Designing a minibinder against cellulose biosynthesis protein BcsS

Our target is the cellulose biosynthesis protein BcsS from Rhodanobacteraceae.

Target sequence: MLRQAIALSTLLFMTTASAQVSGSVALVSDYRFRGISLSDEQPAAQLGVAYDGRGDWYAGALVSVVRPSQQVRAQWLTYLGMTRPLRAKLNWEAGLEYASIAGDSGYAYPEAYLGLASEHYNLRVYYARNYFGQGPPALYAALDRHWRLSERLRLLGHVGLLRRNGSGDFESNHYRADARIGLAAAWRDYHLQLFWTIVRGSDEPYPFGYPRGDRAGREAWGISCSRSW

Starting binder: MAEYVDLDDDDFDEIFDILDDLLDDAAEAFGLPESIKEAALEFAKQAIRSMFADVDDDEDAEEFTRRYRRYYTRYSHFHGGYDFDDDDDD

Structure prediction before any mutation:
């Protein structure tokens, strides 16, 4: 009886998913967040749920395996935002997101963001007063572009620039830049990506003793596989 | 329909001045040659001009918003996530 009820509830949940609610699963070889590995350069499973209603607002949650101090944890990122037209084929967006690591509340922090999205480009600027929880105020700008190479193949480009202010390491290089290039392919219901990522800038450790505590790999290749509904 | 925003040459000049200052600061921080700073600036200018390029069809704005909102909100949070098939005729 309980197994039948669980199976039916699972089936009903799957059959009630709508165009307004979507989910995703992914396995990535190295979870890079703004150029930095949050998974200690090891594989990470990722889940996402997104709501894209008929109105202007959207919301969602993402969870990923992370490995701060080489311990397996889960990062939650939740967001709420709005998207509105600014011009034909150009949207603006604004929103809030909150990042946290289960079992380690010291890394939790909110960010506010503004963005522009066009057919081929996405530009976002994020602001956090307490980056990764106890860190200084930080501003992060990201520019993404994609190229459609064929019906099933896309090239993805990303550059980002982070500026951190006012920590005990005053006068250290407070800039960090990251870049990513990815080749993404669609295959049936799956999406595969081969990517390369690089980060340059301050030799300071990851934010506040987060994973590796020092210079983790500044360049990495990776692969991901995902599926969405 | 939503109200559209147009930028004139003075607006672009202001945006590009801010961008130039940011890239000057970044180039100094990384010790980058002026030629690399100028290439990055030109790339960013072209991206911004592309975003604000004129199109003749106001009717596309709401359709575009719905079609691409799901792609960019999910995709940018994962930074390089996956691609949606846009051959769908919905």
């Amino acid at each position: 009886m309980l197994r039948q009820a669980i199976a039916l509830s699972t089936l009903l949940f799957m059959t009630t998913a709508s165009a307004q609610v979507s989910g995703s699963v992914a396995l990535v070889s190295d979870y890079r967040f703004r150029g930095i590995s949050l998974s200690d350069e090891q594989p990470a499973a990722q889940l996402g749920v997104a709501y894209d209603g008929r109105g202007d607002w959207y919301a969602g949650a993402l969870v990923s395996v992370v490995r701060p101090s080489q311990q397996v944890r889960a990062q939650w990122l939740t967001y709420l935002g709005m998207t509105r037209p600014l011009r034909a084929k150009l949207n603006w967006e604004a929103g809030l997101e909150y990042a946290s690591i289960a079992g380690d509340s010291g890394y939790a922090y909110p960010e506010a963001y503004l963005g522009l999205a066009s057919e081929h480009y996405n530009l976002r600027v994020y602001y956090a007063r307490n980056y990764f929880g106890q860190g200084p105020p930080a501003l992060y700008a990201a520019l993404d572009r994609h190229w459609r190479l064929s019906e099933r193949l896309r090239l993805l480009g990303h550059v980002g620039l982070l500026r951190r202010n006012g920590s005990g390491d005053f006068e250290s290089n407070h800039y960090r830049a990251d870049a990513r290039i990815g080749l993404a392919a669609a295959w049936r219901d799956y999406h595969l990506q081969l990517f390369w990522t690089i980060v340059r800038g301050s030799d300071e450790p990851y934010p506040f003793g987060y994973p590796r505590g020092d210079r983790a790999g500044r360049e990495a290749w990776g692969i991901s596989c995902s599926r969405s509904w | 329909m939503a109200e559209y925003v147009d930028l004139d040459d003075d607006d672009f000049d202001e945006i590009f001045d801010i961008l130039d200052d940011l890239l000057d600061d970044a180039a100094e921080a990384f010790g980058l040659p002026e030629s690399i700073k100028e290439a990055a600036l030109e790339f960013a200018k072209q991206a911004i001009r592309s975003m604000f390029a004129d199109v003749d069809d106001d009717e596309d704005a709401e359709e575009f918003t719905r079609r691409y909102r799901r792609y960019y909100t999910r995709y940018s949070h994962f930074h390089g996530g996956y691609d949606f098939d846009d051959d769908d005729d919905d």

Every structure and every change in binding here is a prediction, not a measurement.

We begin with F30L, in the binder's first helix, where phenylalanine lies against the target's Y175, R176, A177 and G201. This edit is predicted to strengthen binding greatly. Leucine keeps target Y175 and G201 and adds a backbone hydrogen bond to R200, while binder D25 and F43 gain contacts. The smaller side chain probably lets the helices settle better. This variant becomes our incumbent, the design that further edits build on.

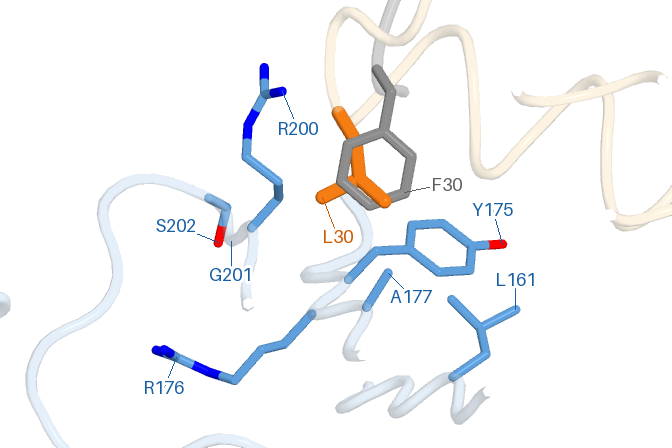
F30L beside target Y175, R200 and G201, with the old side chain gray, the new one orange and target residues blue. Only one of the repeated predictions is pictured each time, with dashes for its possible hydrogen bonds; a bond that most other predictions lack is treated as absent in the text.

Next comes Y4L+L30Y+A44N. Binder Y4 touches target R87 and A88, L30 touches Y175 and G201, and A44 grazes L143. The change seems to hurt predicted binding badly. No reliable pose emerges, so we can only suspect that tyrosine is too bulky at position 30. We keep the incumbent.

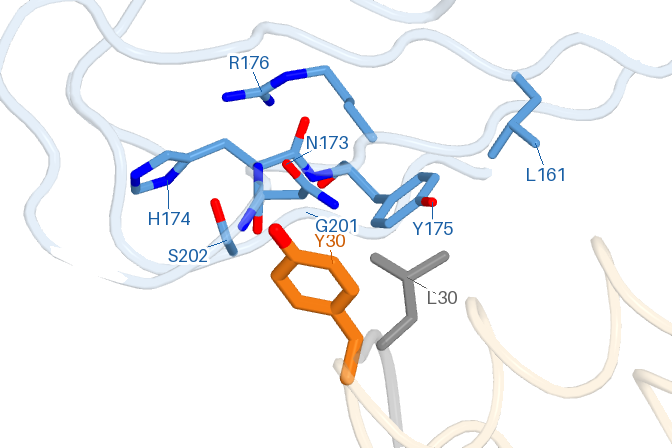
L30Y laid onto the earlier design's pose, near target Y175 and G201.

In A40V+H77P+F78D, binder A40 has no lasting partner, while in the tail H77 hydrogen-bonds to target E97 and R124, and F78 touches Q46 and L62. Note that these edits are expected to leave the complex about as stable. Proline loses those hydrogen bonds, but aspartate gains a salt bridge to target R34, perhaps an even trade. The incumbent stays.

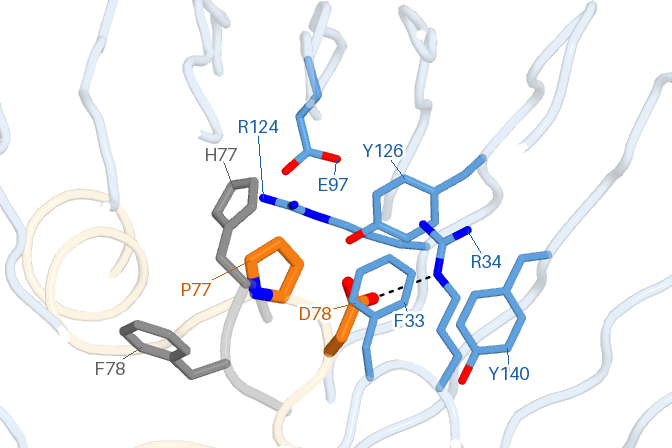
H77P and F78D near target F33, R34 and E97, with the old binder laid onto the new pose.

Now consider F43W+F64Q+F78W. These phenylalanines meet the target around V159, K89 and L62, respectively. As far as predicted binding goes, the set is neutral, and we leave it behind. In a shifted pose, binder W43 holds much the same patch, Q64 hydrogen-bonds to the target backbone around K89, and W78 finds no steady partner. Gains and losses may cancel.

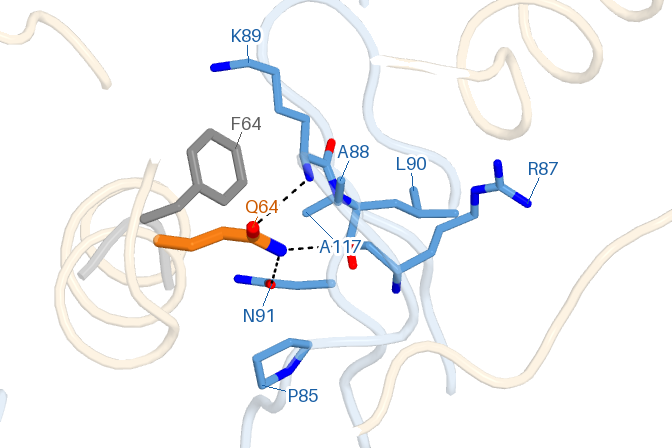
F64Q beside target R87, K89, L90 and N91.

Take M51Q+A53E+D83N. M51, in the binder's second helix, nestles against target L90, L116 and Y121. Binder A53 makes a backbone hydrogen bond to target R87, and D83 brushes H191 and S228. The edits render the binder far less potent in the prediction, and we drop them. There is no trustworthy pose to inspect, but a polar glutamine plausibly suits that greasy patch poorly.

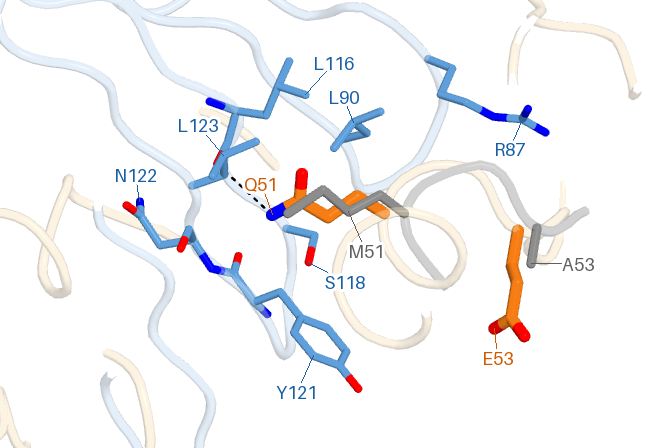
M51Q and A53E near target R87, L90, L116 and Y121.

We turn to D6E+A29D+Y72R. Binder D6 forms a salt bridge with target R87, A29 touches Y175, and Y72, in the third helix, lies against A117, Y121 and N122. Together the edits strengthen modelled binding, giving us a new incumbent. Binder D29 adds a hydrogen bond to the backbone of target Y175, while E6 only grazes R87 and R72 has no stable partner in this structure. The new bond may explain the gain, though it isn't tested alone.

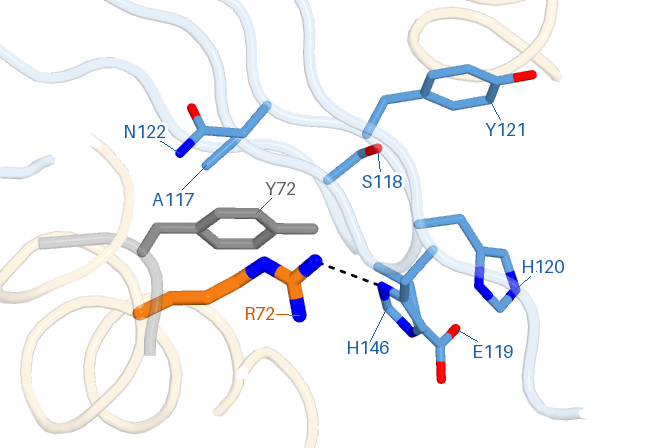
Y72R near target A117, Y121 and N122.

In L30Y+R74I+D88E, binder L30 rests on target Y175, R74 skims S22, and D88 holds nothing steadily. This change seems to do great harm to predicted binding and is discarded. Tyrosine hydrogen-bonds to the backbone of target Y175, but the pose moves and binder D25 loses its hold on that residue. Both variants containing L30Y fare badly, and leucine beats phenylalanine, which suggests that an aromatic ring fits poorly here.

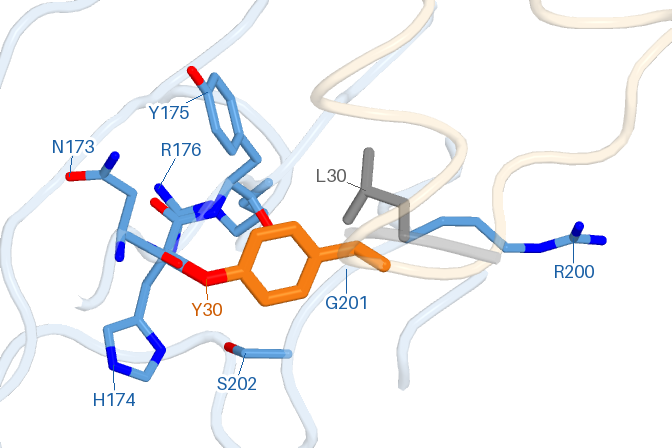
L30Y beside target Y175 and G201.

Now we try A61P+G80E+D83Y. Binder A61 lightly touches the target around P85, G80 makes a backbone hydrogen bond to R180, and D83 hydrogen-bonds to H191. These edits are expected to strengthen the complex, and the variant takes over as incumbent. Tyrosine keeps the bond to target H191 and spreads across H146, R154 and L156. Proline rests on target P85, and the backbone bond from position 80 moves to target Q193. The ring's broader contact is a plausible contributor, but the three edits share the credit.

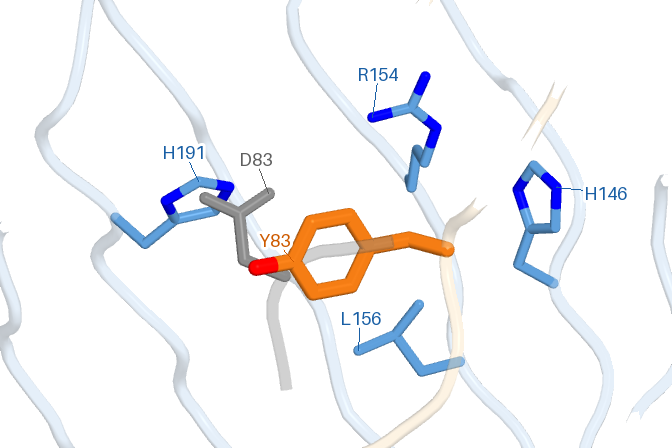
D83Y among target H146, R154, L156 and H191, with the old binder laid onto the new pose.

What about A47N+F52H+D87K? Binder A47 meets target Y121 and L143, F52 sits among L86, R87, L90 and L116, and D87 brushes R148. For predicted binding, the combination is strongly detrimental, so the incumbent stands. The pose shifts, histidine retains only the backbone bond to target R87, and asparagine loses Y121. Again, polar side chains appear ill suited to this hydrophobic surface.

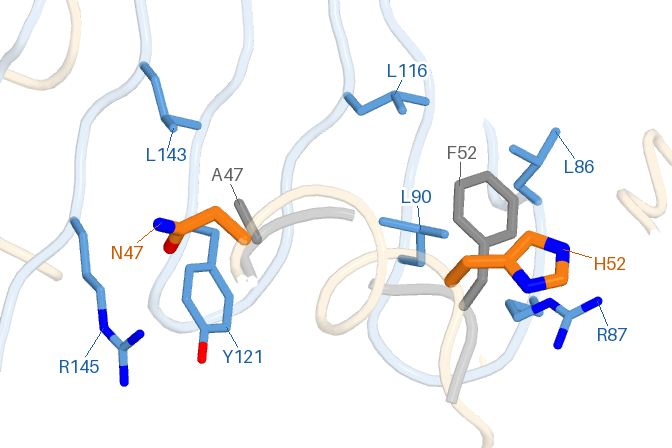
F52H and A47N near target L86, L90, L116 and Y121.

Q46E alters a second-helix glutamine that just reaches target Y121. It renders the binder neither more nor less potent in the prediction and isn't kept. Glutamate makes the same glancing contact, probably too peripheral for its charge to matter.

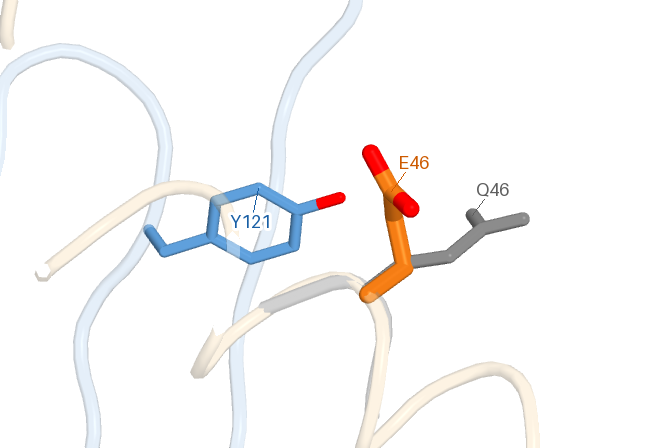
Q46E beside target Y121.

Y4R changes a residue near the binder's N terminus that skims target L86 and R87. This edit leaves computed binding about as it is. Arginine touches the same pair just as lightly, suggesting that the position contributes little. We stay with the incumbent.

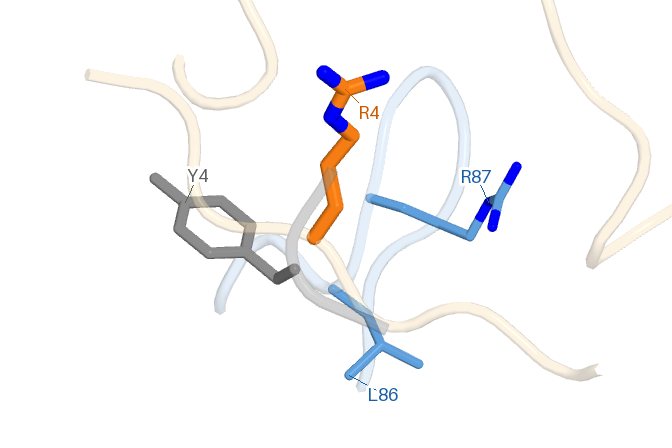
Y4R beside target L86 and R87.

D29A+P61A+R72Y restores three starting residues. Binder D29 bonds to the backbone of target Y175, and P61 touches P85. In the current incumbent, binder R72 hydrogen-bonds to target Y58 and Y113 and forms a salt bridge with E93. The change seems to hurt predicted binding, and we set it aside. The pose moves, both alanines keep their neighbours, the Y175 bond disappears, and tyrosine touches only target N122. The lost polar links are a likely cause.

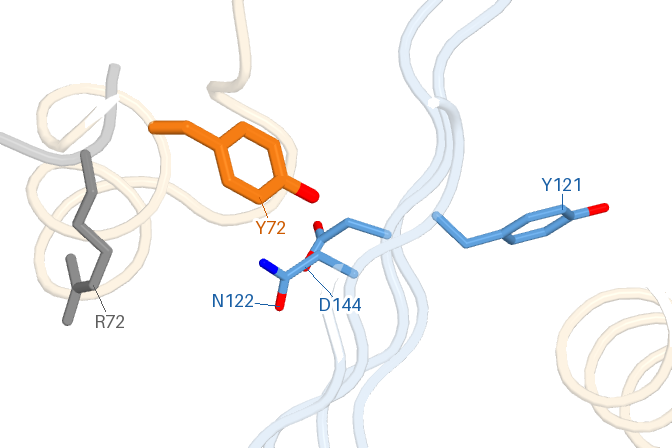
R72Y near target Y121, N122 and D144, with the old binder laid onto the new pose.

Next is T65D+Y82F+F84Y. Binder T65 contacts target T83, R84, P85 and N91. In the tail, Y82 lies around target Y121 and hydrogen-bonds to the S118 backbone, while F84 makes a backbone bond to H146. Note that this variant is expected to weaken the complex, so it isn't adopted. Binder D65 bonds to target N91 and Y84 leans on H146 and R154, but F82 loses its hold. The hydroxyl of Y82 may be what anchors that ring.

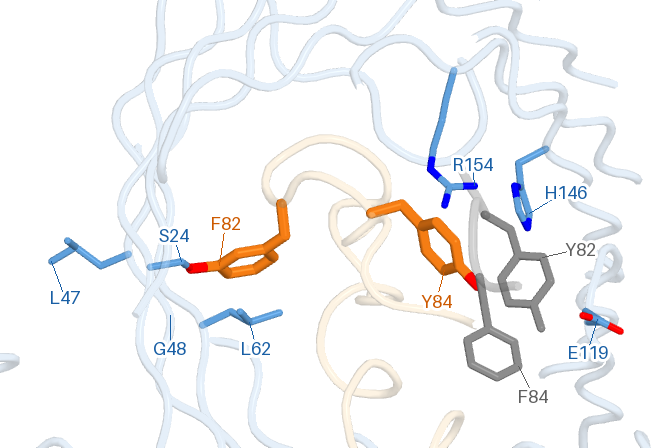
Y82F and F84Y with target E119, H146 and R154, the old binder laid onto the new pose.

In E62D+R72T+D88H, binder E62 pairs with target R84, R72 engages Y58, E93 and Y113, and D88 grazes R148. As far as modelled binding goes, this set is detrimental, and the incumbent remains. In a shifted pose, aspartate only brushes target P85, threonine retains just Y58, and histidine has no regular partner. The shorter side chains at 62 and 72 probably cannot reach their salt-bridge partners.

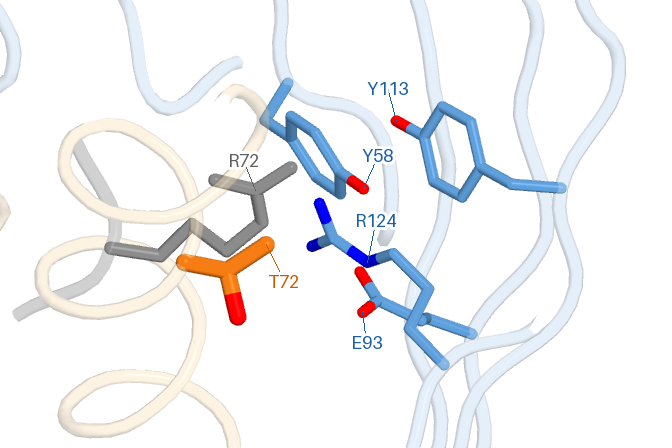
R72T among target Y58, E93, Y113 and R124.

Consider L22A+R69F+Y75F. Binder L22 touches target L161 and Y175, R69 forms a salt bridge with D52 and bonds to the G55 backbone, and Y75 meets H191 and S228. These edits are predicted to make the binder less potent, and we pass over them. Alanine loses target L161, binder F69 stays against target D52 and Y58 without the polar bonds, and F75 keeps only H191. Lost packing and lost charge pairing could both contribute.

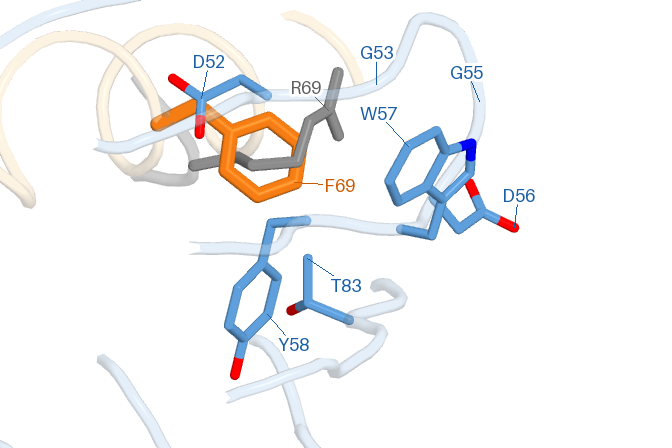
R69F near target D52, G55 and Y58.

With D29T+R74L+D87P, we start from binder D29 bonded to the backbone of target Y175, R74 paired with D189, and D87 skimming R148. The edits weaken computed binding and aren't carried forward. Threonine touches target Y175 without the hydrogen bond, leucine meets S22, G23 and S228 without the salt bridge, and proline makes no lasting contact. Either missing polar link might account for the decline.

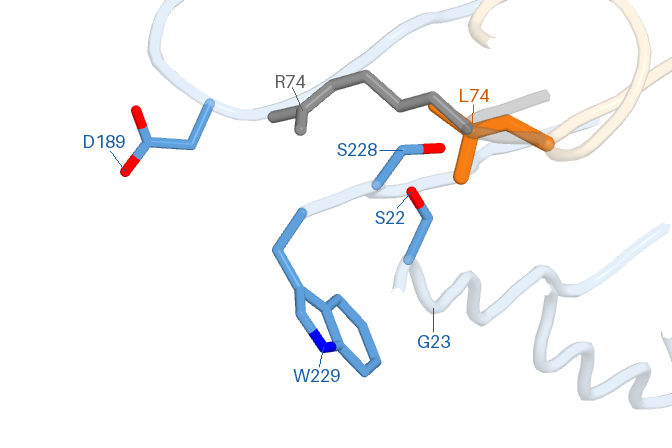
R74L near target S22, D189 and S228.

The best design overall is therefore F30L+D6E+A29D+Y72R+A61P+G80E+D83Y. It is predicted to bind far better than the start, with a confidently modelled interface.

Final sequence: MAEYVELDDDDFDEIFDILDDLLDDAAEDLGLPESIKEAALEFAKQAIRSMFADVDDDEDPEEFTRRYRRYRTRYSHFHEGYYFDDDDDD

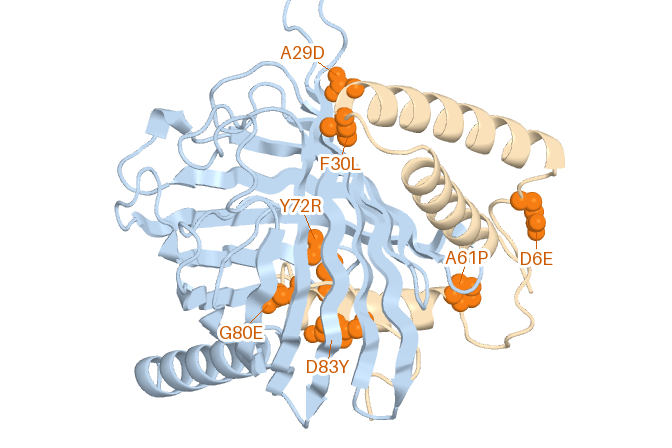
The final complex, with the target pale blue, the binder pale orange and side chains that differ from the start as orange spheres.

So what does BcsS want from a binder? Around target Y175, the predictions favor leucine at binder position 30, the only gain traced to a single edit, supported by L22 and the hydrogen bonds of D25 and D29. Against the target's L90, L116 and Y121, they favor nonpolar binder residues: A47, M51 and F52.

In the binder's third helix, they favor long, charged side chains, with E62, R69, R72 and R74 reaching target R84, D52, E93 and D189, respectively. In the tail, they favor tyrosines at 82 and 83, which can both pack and hydrogen-bond. These preferences come from grouped edits, so each is an inference.

Binder positions 4 and 46 tolerate the single edits tried, and 78 also looks forgiving. The predictions steer us away from aromatic rings at 30, polar residues on the second helix's hydrophobic face, and edits that strip the third helix of its salt bridges.